Reshaping a nanobody against a RelE/ParE family toxin

The starting design is a 114-residue nanobody, modelled with all three of its binding loops (CDRs) against a helical face and a neighbouring strand of a type II toxin-antitoxin system RelE/ParE family toxin from Halobacteria. Structures and binding outcomes alike come from computer modelling, and none has been measured.

Target sequence: MPLTVSEVTLHTEYVFSDLSSSKFSDQDKEDVLDDVDELREQLTTWNRYLNQSLGTLTTDGPHTVYRRRVGDLRSYFVRDGDTLWCIGVGERKNTYDRDLDKIIKRADTL

Starting nanobody sequence: QVQLVESGGGLVQAEGSLRLSCLVSGDFSNALESGWYRQAPGKQREFVARILFDGSTSYADSVRGRFTISKDNSKKTLYLQMGSLQPEDTAVYYCRLIDRRFYWGQGTQVTVSS

The predicted pose of the binder on its target:
């Protein structure tokens, strides 16, 4: 089923926590934030479906986790109602399993 | 919702100075980014300056050394001090705030005449 959202939101505490790691350069932080703004434009201004702009990760729980490549990084999203939340950032080299446990726990707090 | 209102634009002669202000309707001390962008007629909007959540600042090469970004959380205001202005700096200047959402102001016109 193609899904849309009317809003893209960043979870500032979780995104701040991830981007504060010494493994992310200042350019990495800027690239991730600029990419989320580009995604917001695609989804809310151009009305693209989520699966046109994001990859989907299969999970065992109630959350569908979306991801998007940003250079050597990966941003993670979940939908809550009509809002898409950016709730994490990881290195693209990491397996999804390492990131998903964190992302699923965060999604439960929304 | 957070609202952003730019002010301080206007007409100024080359080599002059202006200080732009962006009044934010709420607390933005923990914003992921507070920044300034500009768009000249017929051009794409471009980055000018930003303050990231860790306090670091960055500037476009074309303005480095001439412009200074700062903020005053108690006044809920983001500033852009522009010095040594040139006709190429003529543009509509926008503030952008990244918090939970992306917020843009309506822009303020800066015109630099020779």
């Amino acid at each position: 089923m193609p899904l849309t959202v009317s809003e893209v939101t960043l979870h500032t505490e979780y995104v701040f926590s991830d981007l504060s790691s010494s493994k992310f350069s200042d350019q990495d932080k800027e690239d991730v934030l600029d990419d989320v703004d580009e995604l917001r434009e695609q989804l809310t201004t151009w009305n693209r479906y989520l699966n046109q702009s994001l990859g989907t990760l299969t999970t065992d729980g109630p959350h569908t986790v979306y991801r998007r490549r940003v250079g050597d990084l990966r941003s993670y999203f979940v939908r809550d109602g009509d809002t898409l939340w950016c709730i994490g950032v990881g290195e693209r080299k990491n397996t999804y399993d390492r990131d998903l446990d964190k992302i699923i726990k965060r999604a439960d707090t929304l | 919702q957070v609202q952003l209102v730019e002010s301080g634009g206007g007409l100024v002669q080359a080599e002059g100075s202006l200080r732009l202000s962006c009044l934010v309707s709420g607390d933005f001390s923990n914003a992921l980014e507070s920044g300034w962008y500009r768009q000249a007629p017929g051009k794409q909007r471009e980055f000018v300056a930003r303050i990231l959540f860790d306090g670091s600042t960055s500037y476009a090469d074309s303005v480095r050394g001439r412009f200074t970004i700062s903020k005053d959380n108690s006044k809920k205001t983001l500033y852009l001090q522009m010095g040594s202005l040139q006709p190429e700096d003529t543009a509509v200047y926008y503030c952008r705030l990244i918090d939970r959402r992306f917020y843009w102001g309506q822009g303020t016109q800066v015109t630099v005449s020779s």

Residues are numbered sequentially along each chain, without an antibody numbering scheme. In the nanobody's CDR1, Leu32 rests on target Leu10, Thr12, Phe16 and Leu33. In CDR2, Phe53 lies against target Phe16, Leu19 and Lys29, while Arg50 and Asp54 form salt bridges with target Asp34 and Lys29, respectively. In CDR3, Arg96 pairs with target Asp34 and Asp37, Arg100 and Arg101 meet the strand, and Phe102 sits between strand and helix. Each variant is built on the current lead, the best design so far, and compared with it. Changes are always to the nanobody.

The first variant changes phenylalanine 102 to isoleucine. The ring touches target Leu10, Val36, Asp37 and Arg40. Binding is predicted to be far worse, and the model cannot place the nanobody reliably. A shorter, branched side chain probably fails to span this patch.

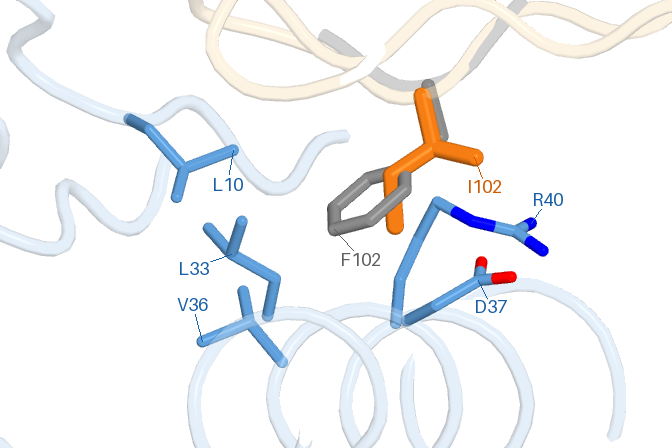
Phenylalanine 102 to isoleucine, overlaid on the earlier pose by target Leu10, Val36, Asp37 and Arg40, with the old side chain gray, the new one orange and target residues blue. Here and below, any dashes link polar atoms that lie close in one sampled model; the text counts only contacts that most of the models share.

In CDR2, serine 56 to arginine replaces a residue that just grazes target Asp26. This variant is predicted to bind worse. No dependable pose emerges, so the cause is uncertain, but the long side chain may fit poorly despite its complementary charge.

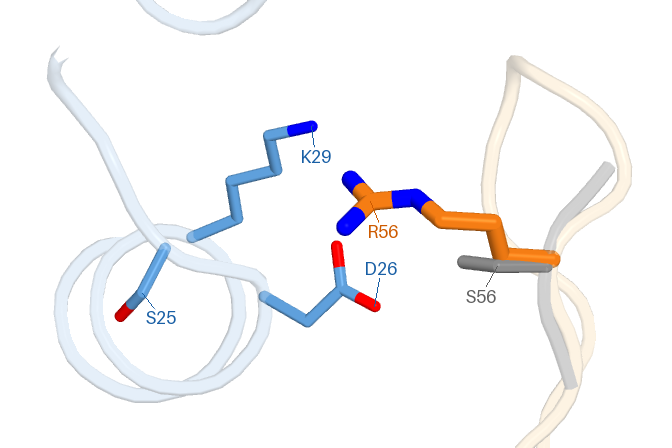
Serine 56 to arginine, overlaid on the earlier pose near target Ser25, Asp26 and Lys29.

Aspartate 54 to glutamate lengthens the side chain that pairs with target Lys29 and lies near the like-charged Asp26. The variant is predicted to bind better and becomes the current lead. Glu54 keeps both relationships and also lies along Lys29, perhaps thanks to its extra methylene. Elsewhere, nanobody Leu52 and Ser56 engage target Asp26, and framework Tyr37 hydrogen-bonds to target Asp34.

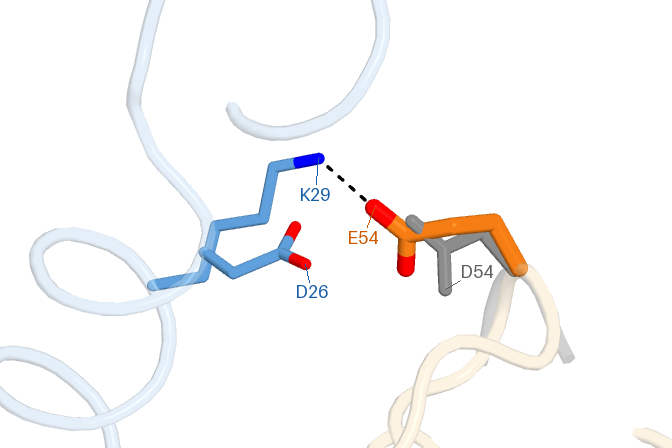
Aspartate 54 to glutamate, with target Asp26 and Lys29.

Next door, phenylalanine 53 to glycine removes the ring covering target Phe16, Leu19, Ser20 and Lys29. The result is predicted to bind far worse, with no trustworthy placement. In this design, the loop seems to rely on that cover.

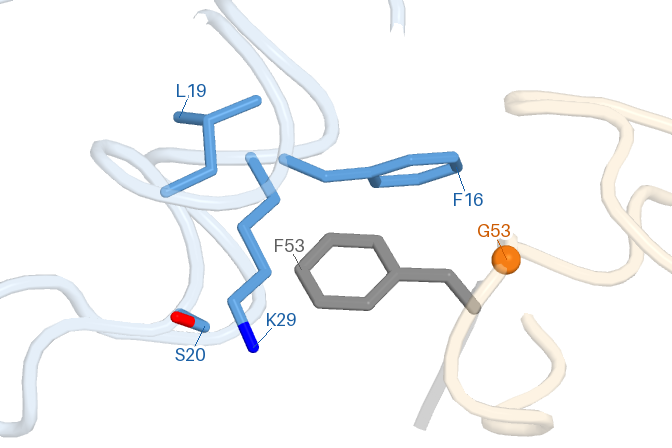
Phenylalanine 53 to glycine, with target Phe16, Leu19, Ser20 and Lys29.

Two CDR3 changes come together in aspartate 99 to tryptophan and phenylalanine 102 to tryptophan. Asp99 brushes target Leu10 and Thr12, while Phe102 fills the patch between Leu10 and Arg40. Predicted binding is far worse, and the pose is unresolved. Crowding is plausible, though either large ring could be responsible.

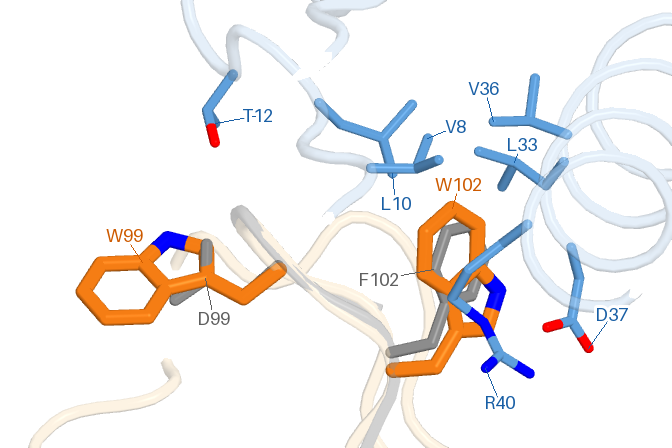
Aspartate 99 and phenylalanine 102 each changed to tryptophan, with target Leu10, Thr12, Val36 and Arg40.

Arginine 50 to tyrosine alters a CDR2 residue that leans on target Glu30 and pairs with Asp34. The model predicts worse binding. The nanobody adopts a different pose, in which Tyr50 has no lasting target contact. A rigid ring may be an awkward shape for this spot.

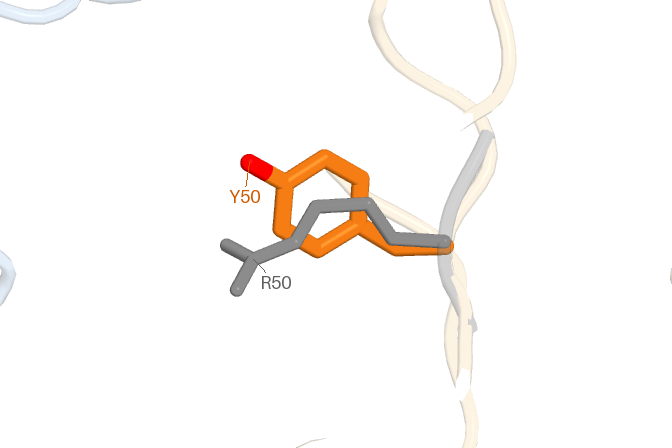
Arginine 50 to tyrosine, with the old nanobody overlaid on the new pose and no target residue near enough to draw.

Another variant combines serine 58 to asparagine with phenylalanine 102 to arginine. Ser58 hydrogen-bonds to target Glu30, and Phe102 sits by Leu10 and Val36. It is predicted to bind about as well as the current lead, which is retained. The pose shifts: Arg102 forms salt bridges with target Glu30, Asp34 and Asp37, Asn58 makes no stable contact, and nanobody Leu32 leaves target Leu10 and Leu33. Charge pairing apparently offsets lost hydrophobic contact.

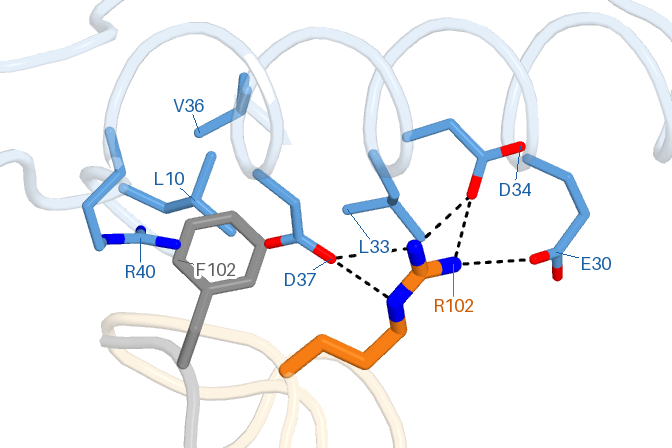
Phenylalanine 102 to arginine, with target Glu30, Leu33, Asp34 and Asp37.

Glutamate 54 to aspartate is then paired with arginine 96 to leucine. The old residues form salt bridges, Glu54 with target Lys29 and Arg96 with Asp34 and Asp37. The pair is predicted to bind far worse. Asp54 only skims target Ser20, and Leu96 finds no consistent partner. Losing these charge pairs is the likely cause, though the two changes cannot be separated here.

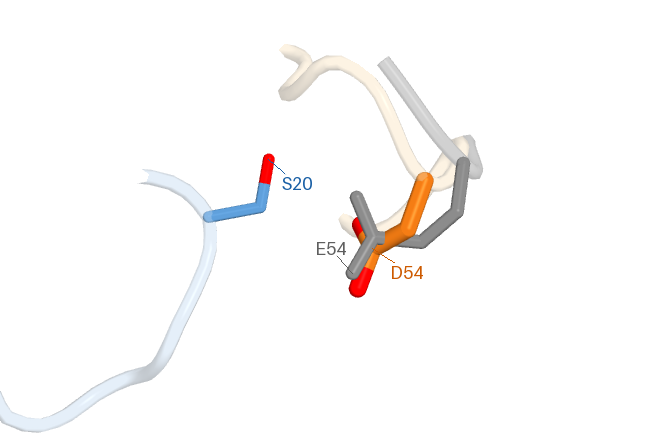
Glutamate 54 to aspartate, with the old nanobody overlaid on the new pose near target Ser20.

Arginine 100 to alanine trims a residue whose side chain touches target Trp85 and whose backbone hydrogen-bonds to that of Leu10. Predicted to bind better, this variant takes over as the current lead. The backbone bond survives and the Trp85 contact goes. The contacts do not explain the gain, but they suggest that the main chain does the useful work here.

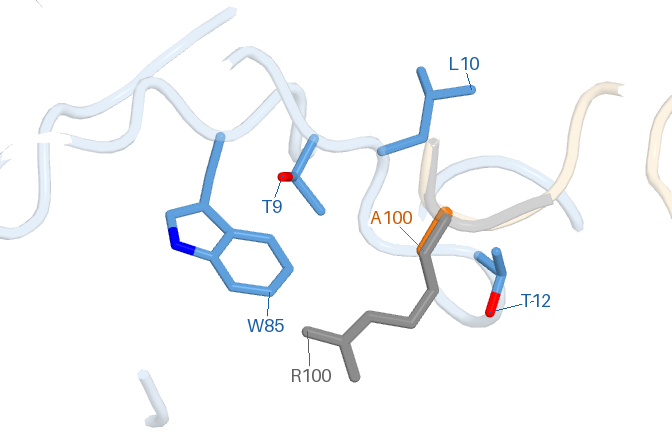
Arginine 100 to alanine, with target Thr9, Leu10, Thr12 and Trp85.

The next variant joins glutamate 33 to leucine, in CDR1, with alanine 100 to arginine. Glu33 sits near the like-charged target Asp34, and Ala100 makes the backbone bond to Leu10. Predicted binding is essentially unchanged, so neither change is kept. The new leucine nestles against target Glu30 and Leu33, and Arg100 regains Trp85. Since arginine was the poorer residue at 100, the leucine probably makes up the difference.

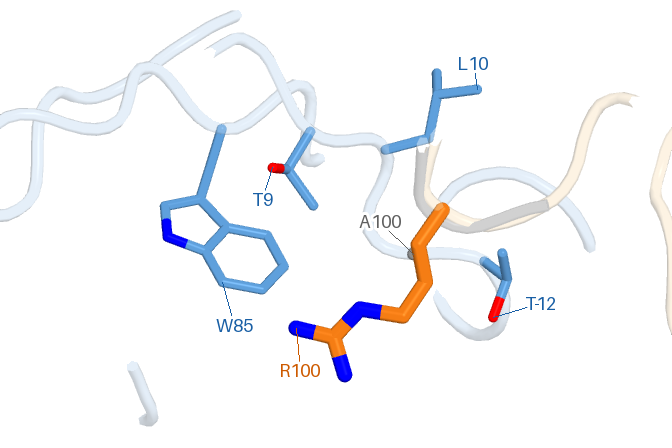
Alanine 100 to arginine, with target Thr9, Leu10, Thr12 and Trp85.

Glutamate 33 to leucine appears again, now with arginine 50 to isoleucine. In the current lead, Glu33 is close to target Asp34, and Arg50 pairs with both Glu30 and Asp34. The combination is predicted to bind better, and both changes are carried forward. Nanobody Leu33 meets target Glu30 and Leu33, while Ile50 and Tyr37 both contact target Glu30. Relieving repulsion and adding nonpolar contact may outweigh the lost salt bridges, although the isoleucine's own share is unknown.

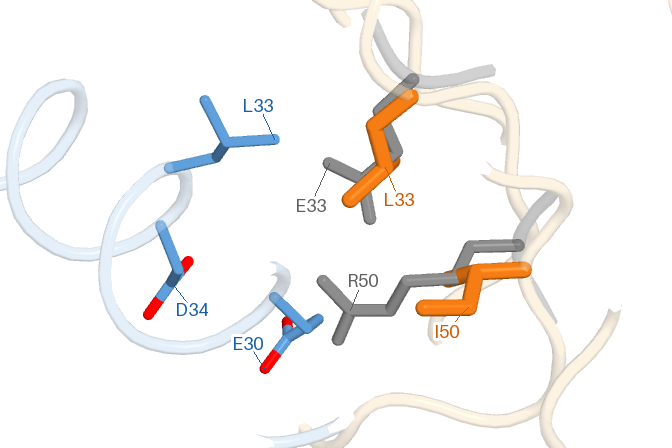
Glutamate 33 to leucine and arginine 50 to isoleucine, with target Glu30, Leu33 and Asp34.

Phenylalanine 53 to tyrosine comes with serine 58 to valine. Phe53 covers the patch around target Phe16, and Ser58 lightly touches Asp26. The model predicts much the same binding, and the current lead stands. Tyr53 keeps the ring contacts and adds hydrogen bonds to target Lys29 and the backbone of Leu19 and Ser20, while Val58 rests on Asp26. The new bonds may merely replace ones made with water.

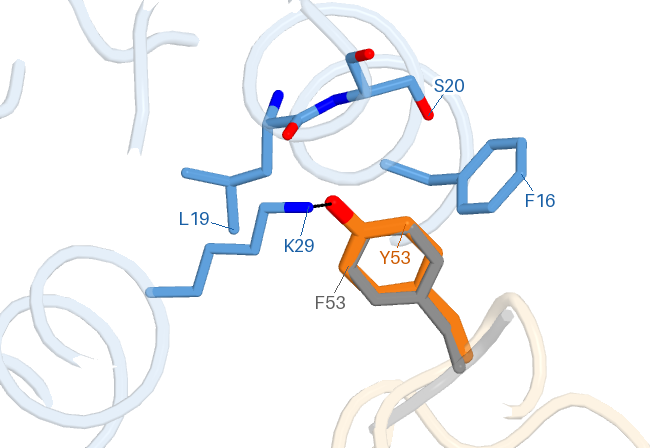
Phenylalanine 53 to tyrosine, with target Phe16, Leu19, Ser20 and Lys29.

Also in CDR2, glutamate 54 to asparagine accompanies serine 56 to glutamate. Glu54 has no persistent contact in the current lead, whereas Ser56 hydrogen-bonds to target Asp26. This variant is predicted to bind worse. Asn54 grazes target Lys29, and Glu56 presses against Asp26. Trading a hydrogen bond for a like-charged neighbour is a plausible cost, though Asn54 may contribute.

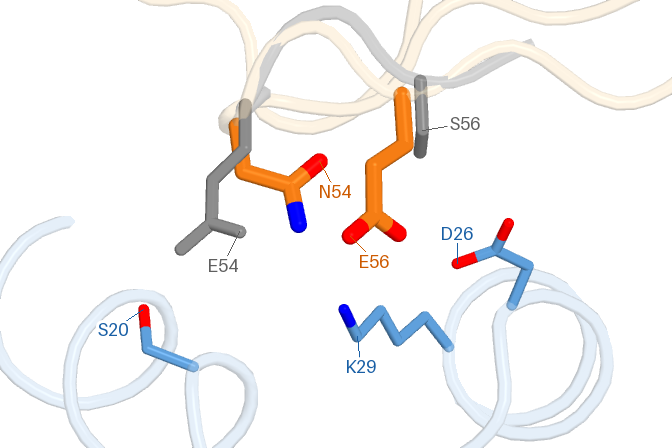
Glutamate 54 to asparagine and serine 56 to glutamate, with target Ser20, Asp26 and Lys29.

Aspartate 99 to glutamate and alanine 100 to proline both lie at the target strand, where Asp99 skims Leu10 and Thr12 and Ala100 bonds to the Leu10 backbone. Together they are predicted to bind far worse. Glu99 makes no lasting contact, and Pro100 touches Leu10 without the hydrogen bond. Proline lacks an amide hydrogen and restricts the backbone, making it the likelier, though unproven, cause.

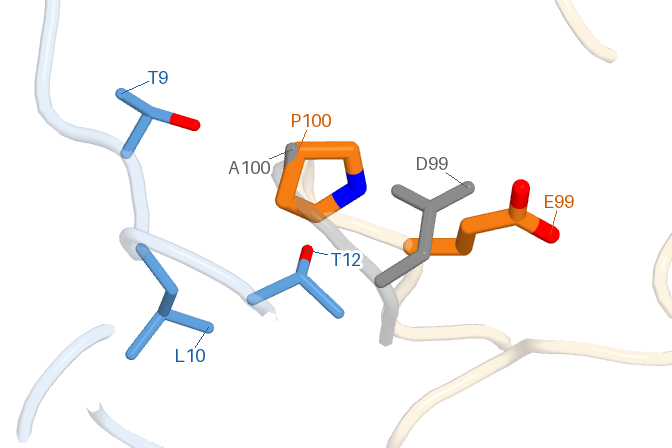
Aspartate 99 to glutamate and alanine 100 to proline, with target Thr9, Leu10 and Thr12.

Serine 34 to leucine, in CDR1, is combined with phenylalanine 53 to glycine. Ser34 has no regular target contact, and Phe53 still covers target Phe16, Leu19, Ser20 and Lys29. The variant is predicted to bind better and becomes the current lead. Leu34 makes no steady contact either, and Gly53 only brushes target Phe16, but nanobody Glu54 now lies on Phe16 and Arg96 gains a salt bridge to target Glu30. The same glycine fared badly alone in an earlier design, so its effect seems to depend on context. Leu34 or the intervening changes may let the loops settle differently.

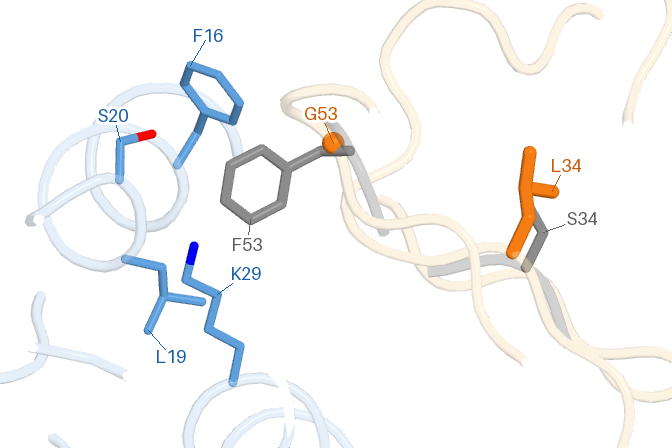
Serine 34 to leucine and phenylalanine 53 to glycine, with target Phe16, Leu19, Ser20 and Lys29.

Leucine 33 to proline alters the CDR1 residue lying against target Glu30 and Leu33. Far worse binding is predicted, and the model settles on no reliable pose. Proline probably shortens the reach and distorts the loop.

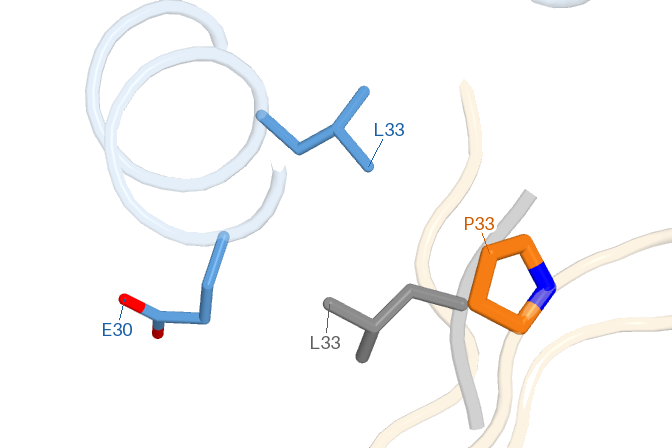
Leucine 33 to proline, overlaid on the earlier pose by target Glu30 and Leu33.

Threonine 57 to histidine concerns a CDR2 residue in marginal contact with target Asp26. The variant is predicted to bind about equally well and is not adopted. His57 is just as peripheral, which probably explains the tolerance.

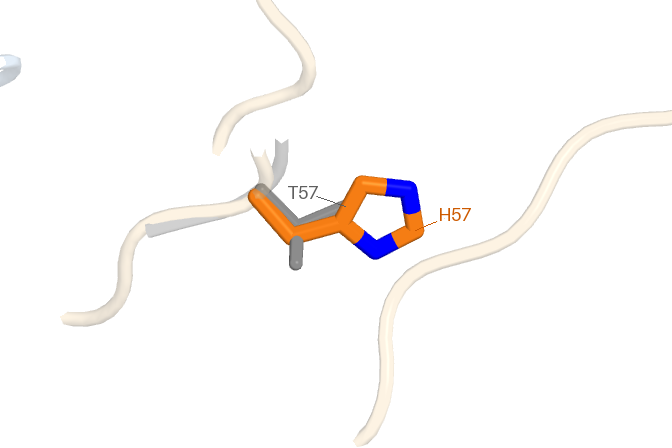
Threonine 57 to histidine, with no target residue near enough to draw.

Leucine 33 to tyrosine puts a ring in place of the side chain touching target Glu30 and Leu33. It is predicted to bind far worse. Tyr33 reaches target Leu33 but not Glu30, and nanobody Leu32 loses target Leu10, Val15 and Leu33. The larger residue seems to pry its neighbour off the hydrophobic patch.

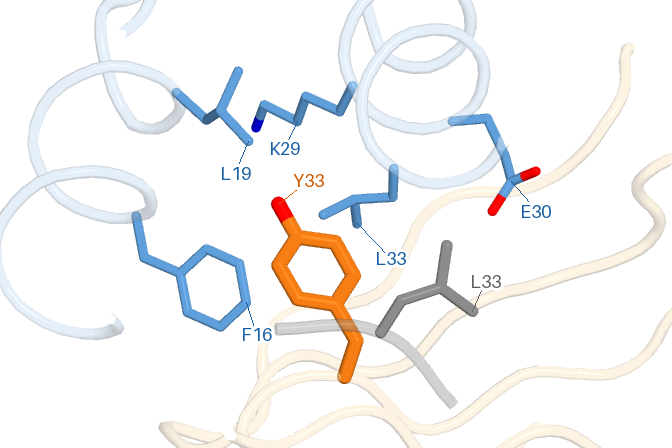
Leucine 33 to tyrosine, with target Phe16, Lys29, Glu30 and Leu33.

Phenylalanine 102 to leucine replaces the ring against target Leu10, Val36, Asp37 and Arg40. This variant is predicted to bind far worse, and its placement is uncertain. As with isoleucine, hydrophobicity alone appears insufficient without the ring's reach and flat shape.

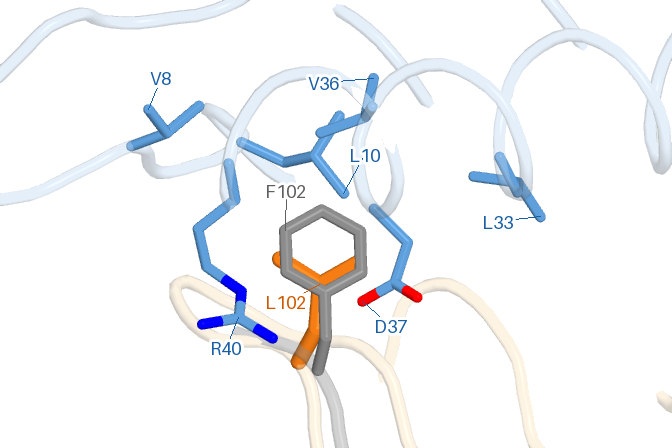
Phenylalanine 102 to leucine, overlaid on the earlier pose by target Leu10, Val36, Asp37 and Arg40.

The best design overall carries glutamate 33 to leucine, serine 34 to leucine, arginine 50 to isoleucine, phenylalanine 53 to glycine, aspartate 54 to glutamate and arginine 100 to alanine. It is predicted to bind far better than the starting design, and its interface is modelled with confidence.

Final nanobody sequence: QVQLVESGGGLVQAEGSLRLSCLVSGDFSNALLLGWYRQAPGKQREFVAIILGEGSTSYADSVRGRFTISKDNSKKTLYLQMGSLQPEDTAVYYCRLIDARFYWGQGTQVTVSS

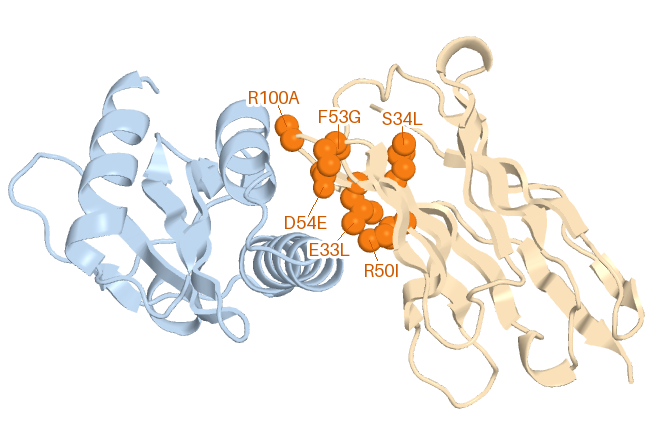
The final complex, with the target pale blue, the nanobody pale orange and side chains that differ from the start as orange spheres.

Against this target, the predictions favor hydrophobic contacts bordered by well-placed polar ones. Nanobody Leu32 covers the patch around target Leu10, Phe16 and Leu33, supported by leucine at 33 and by Ile98. Phenylalanine suits position 102, between target Leu10 and Arg40; arginine there, with asparagine at 58, only breaks even in a shifted pose. Nanobody Arg96 meets the acidic row of target Glu30, Asp34 and Asp37, and Arg101 pairs with target Glu7. Position 100 favors a small residue that preserves the backbone bond to target Leu10. In CDR2, the model prefers glutamate at 54 for target Lys29 and serine at 56 for target Asp26. Isoleucine at 50 is supported only alongside Leu33, and glycine at 53 only in the later design carrying Leu34.

The predictions argue against branched aliphatic residues at nanobody position 102, an acid, proline or tyrosine at 33, tyrosine at 50 and long charged side chains at 56. From paired changes, they also caution against proline at 100, tryptophans at 99 and 102, and giving up Arg96.